# Designing a minibinder against a bacterial integron gene cassette protein

A tryptophan, with its broad aromatic ring, sits in a loop at one end of this binding site, near a helix carrying acidic side chains. The target is a bacterial integron gene cassette protein, and the binder is a helical protein of 90 residues. Every structure and binding effect described here is a computational prediction, not a measurement.

Target sequence: MTDTPLNPDAVHDRESFIRFVEALIRDREQAENLERDHPEMYRWGGANEWQNGSISSFLDCALAGAEAQDDWGVAQGPSWRDLAVFLFLGKIYE

Starting binder sequence: SIYEIVKEVKEIIEEIRKAIEKIVEREGEESKESKYLLRILEKLEEVAEKLEKGEITRKRFYYRARALREKVEENPELEELFDKILKVVQ

Modelled complex:
């Protein structure tokens, strides 16, 4: 009984990226359900540590977070890990 | 000029600080609301410092402030103050 943890640093190939994104989708859906079902509980902070709930703020914060990381995007061409890190930062970057 | 923009932004941030401090006085520092709003203020002040030092552009500051504004949508006074900041830096 163990869900795959959201760990973008463990993403290294096409299959692990797909599994990571699937987990991120489930995590977002769960957060949305919790916030809808218990709005007072999540009034002062999104469920599951989601910092960004709109598409525009997700993208803005993914970009800002990625640009703040010294080791993001330094290799020739995007790595699977960099893609996963970018998406994860859209969730957690403030 | 950028110096005038930063000055206006800092003045509005002080208004935001005062509005949040009133909430903190009412609800107590340990309440979830107070901790949440103080965290937002901290992040806004950090980004404003980066703008003042030239470490980010007005465009990047705008988007960072807009993301923080989303977190206060339930507070009309704070929404209005954030909107003033966004207009100033636009």
């Amino acid at each position: 009984m163990t869900d795959t943890p959201l760990n973008p640093d463990a993403v290294h190939d096409r299959e692990s990226f797909i599994r990571f994104v699937e987990a991120l989708i489930r995590d977002r859906e769960q957060a949305e359900n919790l916030e809808r079902d218990h709005p007072e509980m999540y009034r002062w902070g999104g469920a599951n540590e989601w910092q960004n709930g709109s598409i525009s703020s997700f993208l803005d914060c993914a970009l800002a977070g990625a640009e703040a990381q010294d080791d993001w995007g330094v290799a020739q061409g995007p790595s699977w890990r960099d893609l996963a890190v970018f998406l994860f930062l859209g969730k957690i970057y403030e | 000029s950028i110096y005038e923009i930063v000055k206006e932004v800092k003045e509005i941030i002080e208004e935001i600080r005062k509005a949040i401090e009133k909430i903190v006085e009412r609800e107590g520092e340990e309440s979830k609301e107070s901790k949440y709003l103080l965290r937002i203020l901290e992040k806004l002040e950090e980004v404003a410092e980066k703008l003042e030092k030239g470490e980010i552009t007005r465009k990047r500051f705008y988007y960072r402030a807009r993301a923080l504004r989303e977190k206060v949508e339930e507070n009309p006074e704070l929404e209005e103050l954030f909107d003033k900041i966004l207009k100033v830096v636009q």

Initially, the binder's second helix meets target Trp44 and Glu94, while its third helix runs along the target's acidic helix. Each variant is compared with the parent sequence, meaning the best design so far. Mutations always refer to the binder.

## Ala67Ile/Glu70Ser

Problem: Is predicted binding lower or higher after Ala67Ile/Glu70Ser?

Solution: Lower, so the parent stays. In the third helix, Ala67 grazes target Ser57 and Cys61, and Glu70 hydrogen-bonds to target Ser54 and Ser57. The variant has no reliable placement. Isoleucine may crowd the interface, or serine may fall short of those partners.

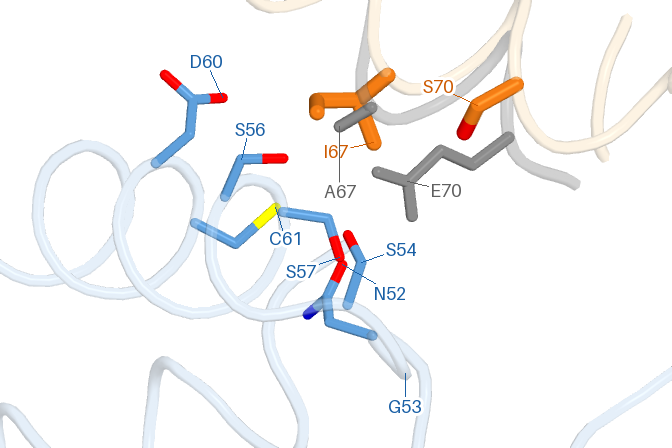
Ala67Ile/Glu70Ser near target Ser54, Ser57 and Cys61, with old side chains gray, new ones orange and target residues blue. Each close-up shows one of several predicted models, with close polar atoms joined by dashes; a bond that most other predictions lack is treated as absent in the text.

## Ala48Val/Arg66Lys

Problem: May I ask whether Ala48Val/Arg66Lys reduces the binder's modelled hold on the target?

Solution: No, the modelled hold becomes firmer, and both mutations are kept. Position 48, in the second helix, makes no lasting contact either way. Lys66 gives up arginine's salt bridge to target Asp60, but binder Arg64 takes it over, and Ala67 settles against target Ser57. This rearrangement may explain the gain, though neither mutation is tested alone.

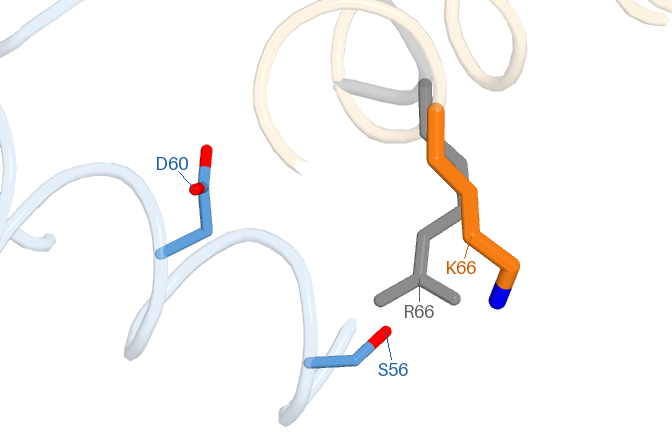
Arg66Lys with target Ser56 and Asp60.

## Arg60Trp

Problem: Would the Arg60Trp variant be expected to bind more weakly or more strongly than the parent sequence?

Solution: Much more weakly, most likely, so it is dropped. Binder Arg60, in the third helix, rests on target Leu63 and forms a salt bridge with target Glu67. Tryptophan is bulky and uncharged, which may be why no dependable binding arrangement emerges.

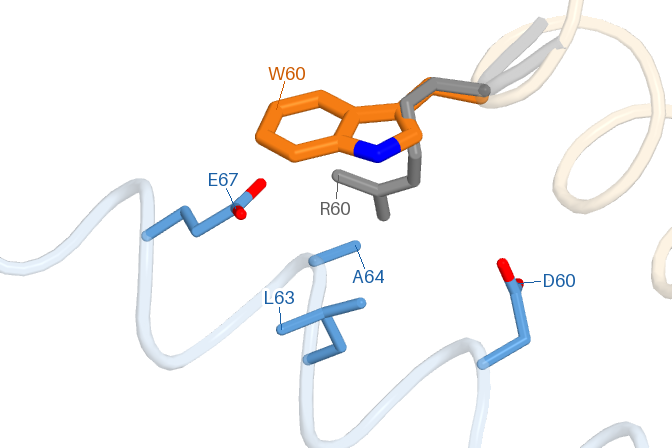
Arg60Trp, overlaid on the parent's pose, with target Leu63 and Glu67.

## Arg60Glu/Arg64His/Lys71Arg

Problem: Is Arg60Glu/Arg64His/Lys71Arg tolerated without loss of predicted affinity?

Solution: No, much predicted affinity is lost, and the parent stands. Its Arg60 and Arg64 pair with target Glu67 and Asp60, while Lys71 hydrogen-bonds to the backbone of target Gln51. The variant's position is uncertain. Removing positive charge opposite an acidic surface is a plausible cause.

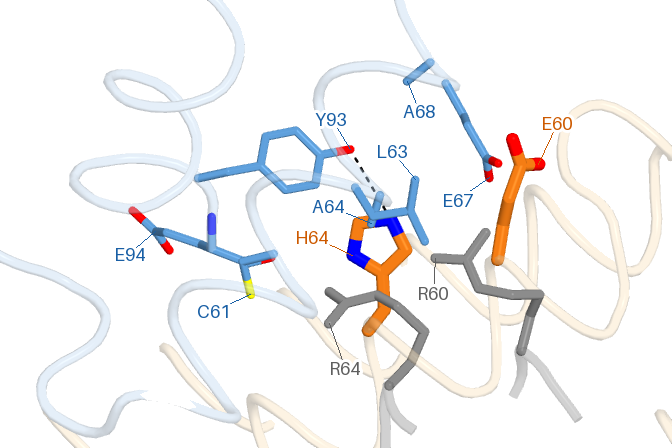
Arg60Glu and Arg64His with target Leu63, Glu67, Tyr93 and Glu94.

## Ala67Thr

Problem: Compare Ala67Thr with the parent sequence: which is predicted to bind more tightly?

Solution: The Ala67Thr variant, which becomes the parent. Threonine keeps alanine's contact with target Ser57 and adds a hydrogen bond to target Asp60. A small side chain with a hydroxyl seems well suited to this polar spot.

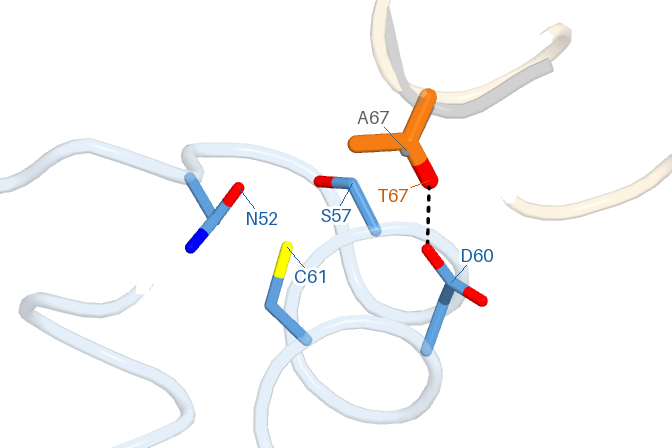
Ala67Thr with target Ser57, Asp60 and Cys61.

## Arg60Met/Arg64Leu/Glu70Val

Problem: Does computed binding fall or rise after Arg60Met/Arg64Leu/Glu70Val?

Solution: It falls steeply, and the variant is discarded. These hydrophobic side chains cannot reproduce the parent's salt bridges to target Asp60 and Glu67 or its hydrogen bonds to target Ser54 and Ser57. No convincing complex appears, and the mutations' separate effects are unknown.

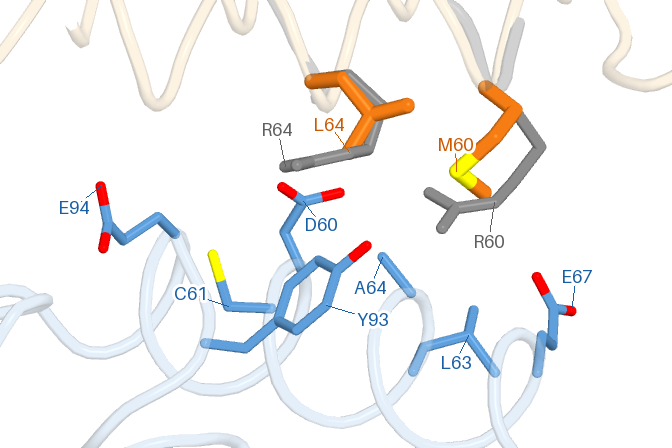
Arg60Met and Arg64Leu, overlaid on the parent's pose, with target Asp60, Leu63 and Glu67.

## Lys71His

Problem: If you don't mind my asking, does Lys71His loosen the predicted hold?

Solution: Yes, the predicted hold is greatly reduced, so lysine stays. From the end of the third helix, Lys71 hydrogen-bonds to the backbone of target Gln51, whereas histidine only brushes that residue. It probably lacks lysine's reach and flexibility.

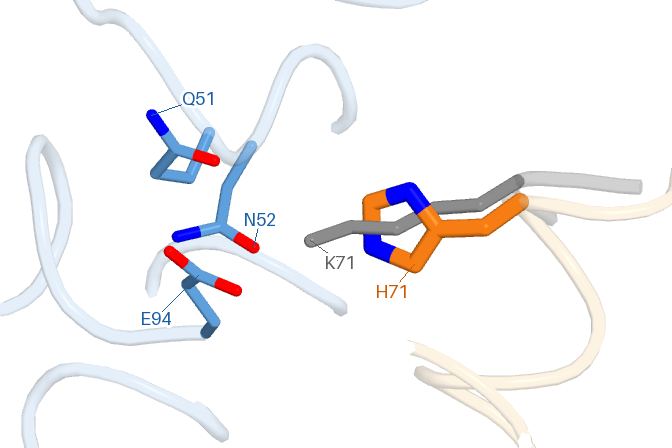
Lys71His with target Gln51 and Asn52.

## Tyr36Asn/Thr67Asn

Problem: Should we expect Tyr36Asn/Thr67Asn to bind more weakly or more strongly than the parent sequence?

Solution: Far more weakly, most likely, and neither mutation is kept. Tyr36, in the second helix, lies against target Trp44, and Thr67 engages target Ser57 and Asp60. The variant cannot be placed with confidence. Losing the aromatic ring, disturbing threonine's fit, or both could be responsible.

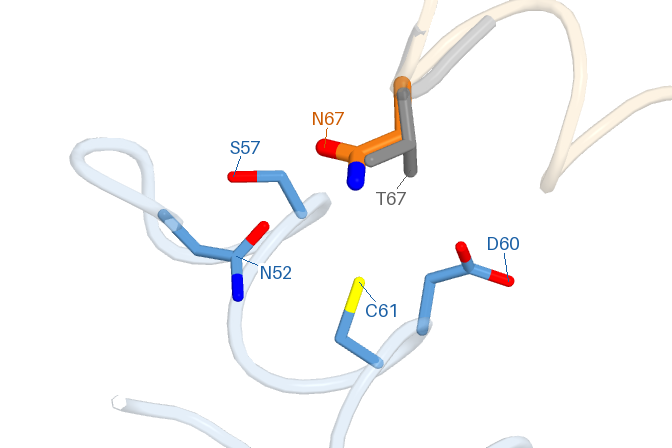
Thr67Asn, overlaid on the parent's pose, with target Ser57 and Asp60.

## Lys66Arg/Glu74Leu/Glu79Tyr

Problem: Is Lys66Arg/Glu74Leu/Glu79Tyr tolerated without a cost in computed affinity?

Solution: Yes, computed affinity even improves, and all three carry forward. In a binder loop, Leu74 trades glutamate's salt bridge with target Arg43 for packing against it. The restored Arg66 just skims target Ser56, and position 79, in the fourth helix, still has no steady contact. The new packing or the reduced negative charge may help, but no single mutation can be credited.

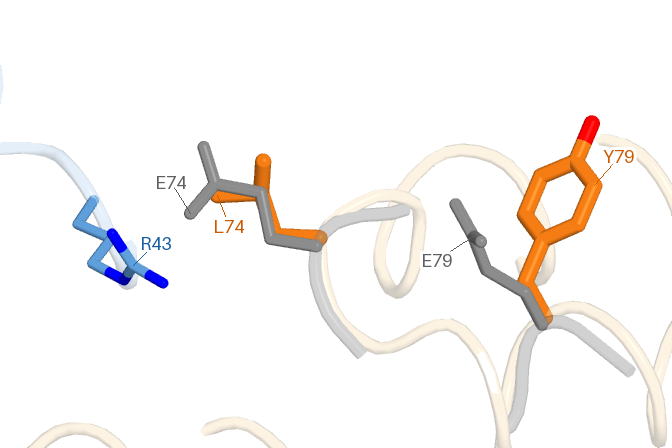
Glu74Leu and Glu79Tyr with target Arg43.

## Leu68Lys

Problem: Of Leu68Lys and the parent sequence, which binds more tightly in the model?

Solution: The Leu68Lys variant, which becomes the parent. Leucine, in the third helix, hardly reaches target Glu94, whereas lysine hydrogen-bonds to its backbone. Binder Lys71 also gains a hydrogen bond to target Gln51. A long, positive side chain plausibly suits the acidic end of the target chain.

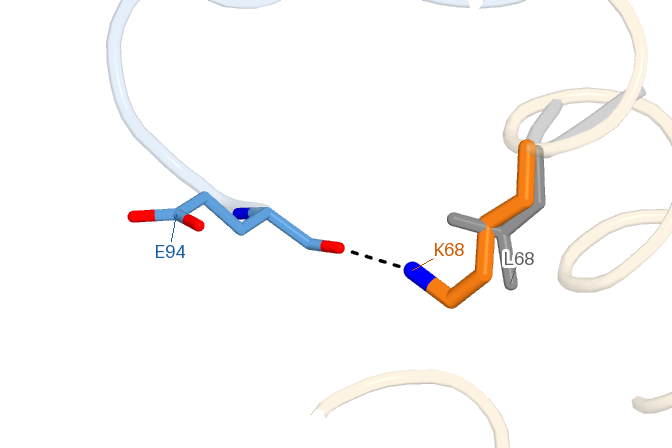
Leu68Lys with target Glu94.

## Arg39Tyr

Problem: Is predicted binding lower or higher with Arg39Tyr?

Solution: Lower, so arginine remains. Both side chains lean on target Glu94 from the second helix, but tyrosine replaces a salt bridge with a hydrogen bond. Binder Lys71 also loses a hydrogen bond to target Gln51. New packing between binder Leu37 and target Trp44 apparently does not compensate.

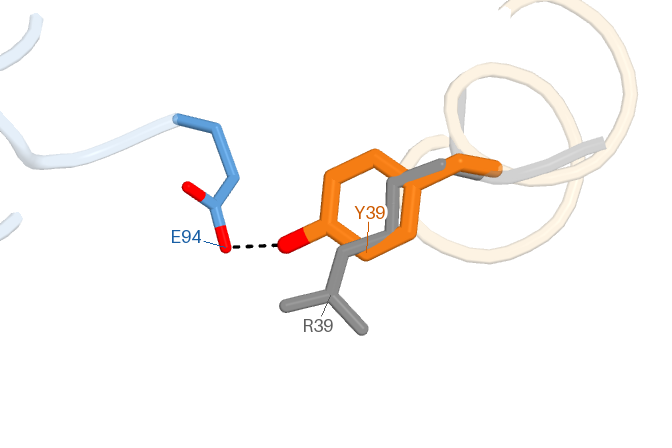
Arg39Tyr with target Glu94.

## Arg60Glu/Glu70Ser/Leu74Glu

Problem: May I ask whether Arg60Glu/Glu70Ser/Leu74Glu weakens the modelled hold?

Solution: Yes, the modelled hold is sharply reduced, and the parent stays. Its Arg60 pairs with target Glu67, Glu70 bonds to target Ser54 and Ser57, and Leu74 rests on target Arg43. With all three replaced, no trustworthy pose is found. The charge reversal at position 60 is one suspect.

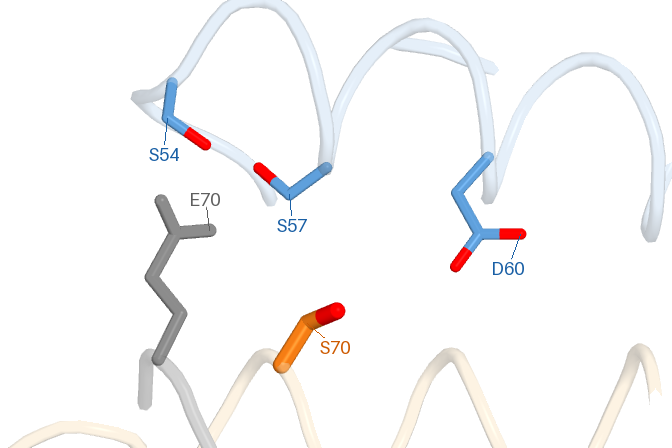
Glu70Ser with target Ser54, Ser57 and Asp60.

## Lys32Met

Problem: Would Lys32Met be predicted to bind more weakly or more strongly than the parent sequence?

Solution: Probably neither; they are roughly equal, and lysine is retained. Both residues lie against target Trp44 from the second helix, suggesting that the contact depends on a flexible chain more than on charge.

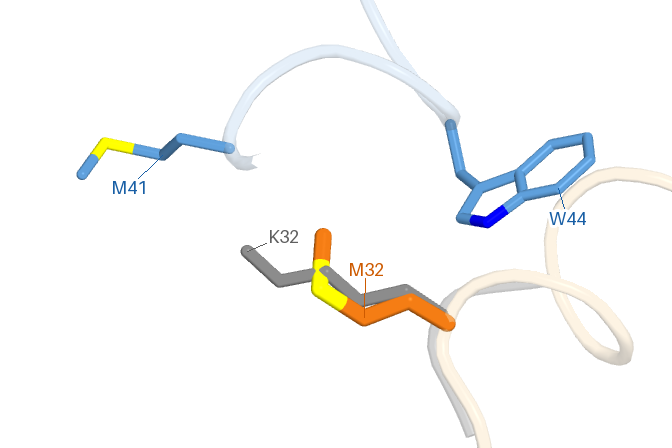
Lys32Met with target Met41 and Trp44.

## Thr67Ala

Problem: Is Thr67Ala tolerated without loss of expected affinity?

Solution: No, expected affinity drops, so threonine stays. Alanine loses the hydrogen bond to target Asp60 and only grazes that residue and target Ser57 and Cys61. This reversal supports the earlier inference that the hydroxyl helps.

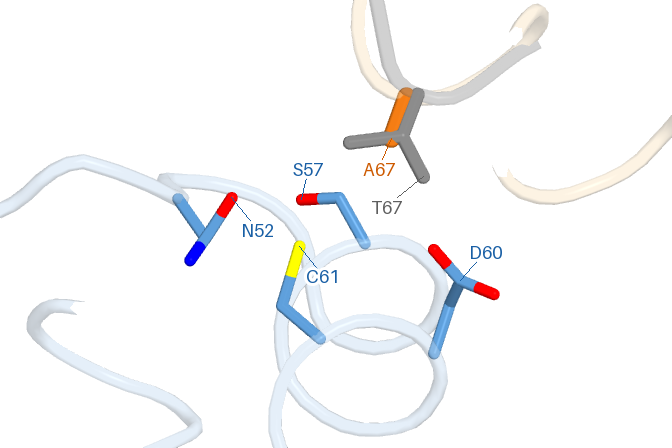
Thr67Ala with target Ser57, Asp60 and Cys61.

## Glu33Met

Problem: Compare Glu33Met with the parent sequence: which has the tighter computed binding?

Solution: Neither; they look equivalent, and the parent is unchanged. Methionine rests on target Trp44 just as glutamate does. As at neighboring position 32, the extra hydrophobicity brings no evident benefit.

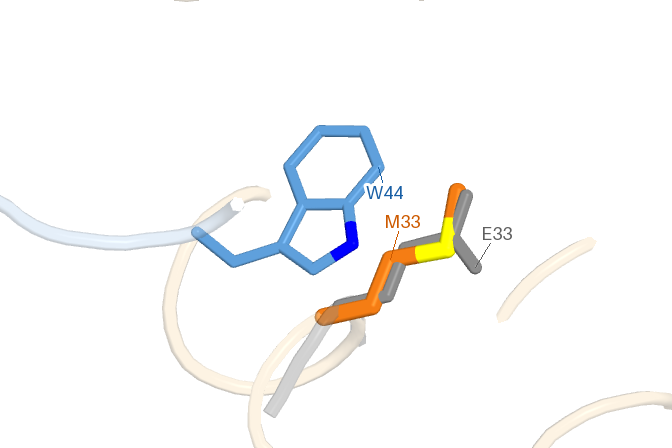
Glu33Met with target Trp44.

## Arg64Glu

Problem: Is modelled binding lower or higher after Arg64Glu?

Solution: Much lower, so arginine is kept. Binder Arg64 packs against target Asp60, Ala64 and Tyr93, forms a salt bridge with Asp60 and hydrogen-bonds to the backbone of target Glu94. Glutamate holds only Tyr93, through packing and a hydrogen bond. Binder Arg66 picks up the Asp60 bridge, but packing on target Ser57, Leu63 and Glu94 is lost. Negative charge probably fits poorly among these acids.

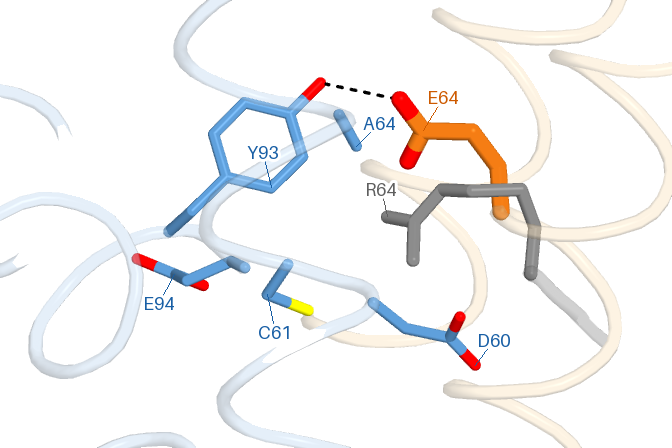
Arg64Glu with target Asp60, Ala64, Tyr93 and Glu94.

## Arg60Glu

Problem: If I may ask, does Arg60Glu alone reduce the predicted hold?

Solution: Yes, the predicted hold is far weaker, and the mutation is dropped. Like charges now face each other where arginine paired with target Glu67. Binder Arg64 and Thr67 also lose their bonds to target Asp60. Together with the tryptophan result, this suggests that position 60 needs positive charge.

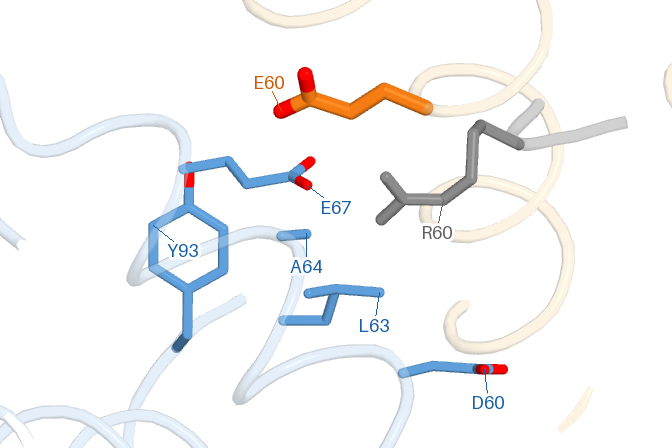
Arg60Glu with target Asp60, Leu63 and Glu67.

## Arg64Asn

Problem: Would Arg64Asn be expected to bind more weakly or more strongly than the parent sequence?

Solution: Much more weakly, most likely, so the parent stands. Asparagine gives up arginine's bonds and merely brushes target Cys61, Tyr93 and Glu94. Binder Thr67 and Glu70 lose their hydrogen bonds too. Since a neutral residue also fares badly, repulsion cannot be the whole explanation here; arginine's reach and positive charge probably both matter.

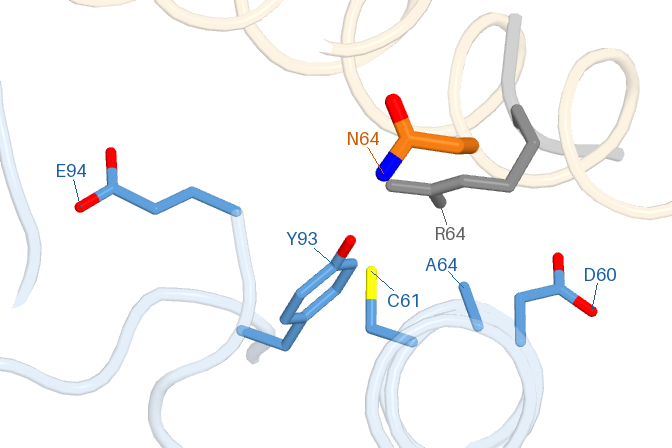
Arg64Asn with target Asp60, Cys61, Tyr93 and Glu94.

## What this target wants from a binder

The best design carries Ala48Val/Ala67Thr/Leu68Lys/Glu74Leu/Glu79Tyr, with position 66 back at arginine. It has a confidently modelled interface and is predicted to bind far better than the starting design.

Final binder sequence: SIYEIVKEVKEIIEEIRKAIEKIVEREGEESKESKYLLRILEKLEEVVEKLEKGEITRKRFYYRARTKREKVELNPELYELFDKILKVVQ

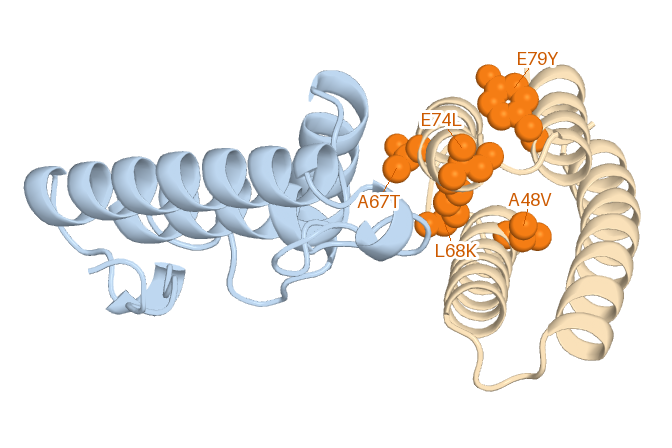
The final complex, with the target pale blue, the binder pale orange and side chains that differ from the start as orange spheres.

Above all, the predictions favor long, positive side chains on the binder's third helix: Arg60 for target Glu67, Arg64 for target Asp60 and Glu94, Lys68 for the Glu94 backbone, and Lys71 for target Gln51. From the second helix, Arg39 adds a salt bridge to target Glu94. At position 67, threonine is preferred to alanine, apparently for its hydrogen bond to target Asp60.

Binder Glu70 bonds to target Ser54 and Ser57, Tyr36 covers target Trp44, and Leu74 rests on target Arg43. These seem worth keeping, although they are only ever changed alongside other residues. Positions 32 and 33 each accept methionine without predicted gain or loss.

The predictions argue against acidic residues at binder positions 60 and 64, tryptophan at 60, shorter side chains at 64 and 71, and tyrosine in place of Arg39.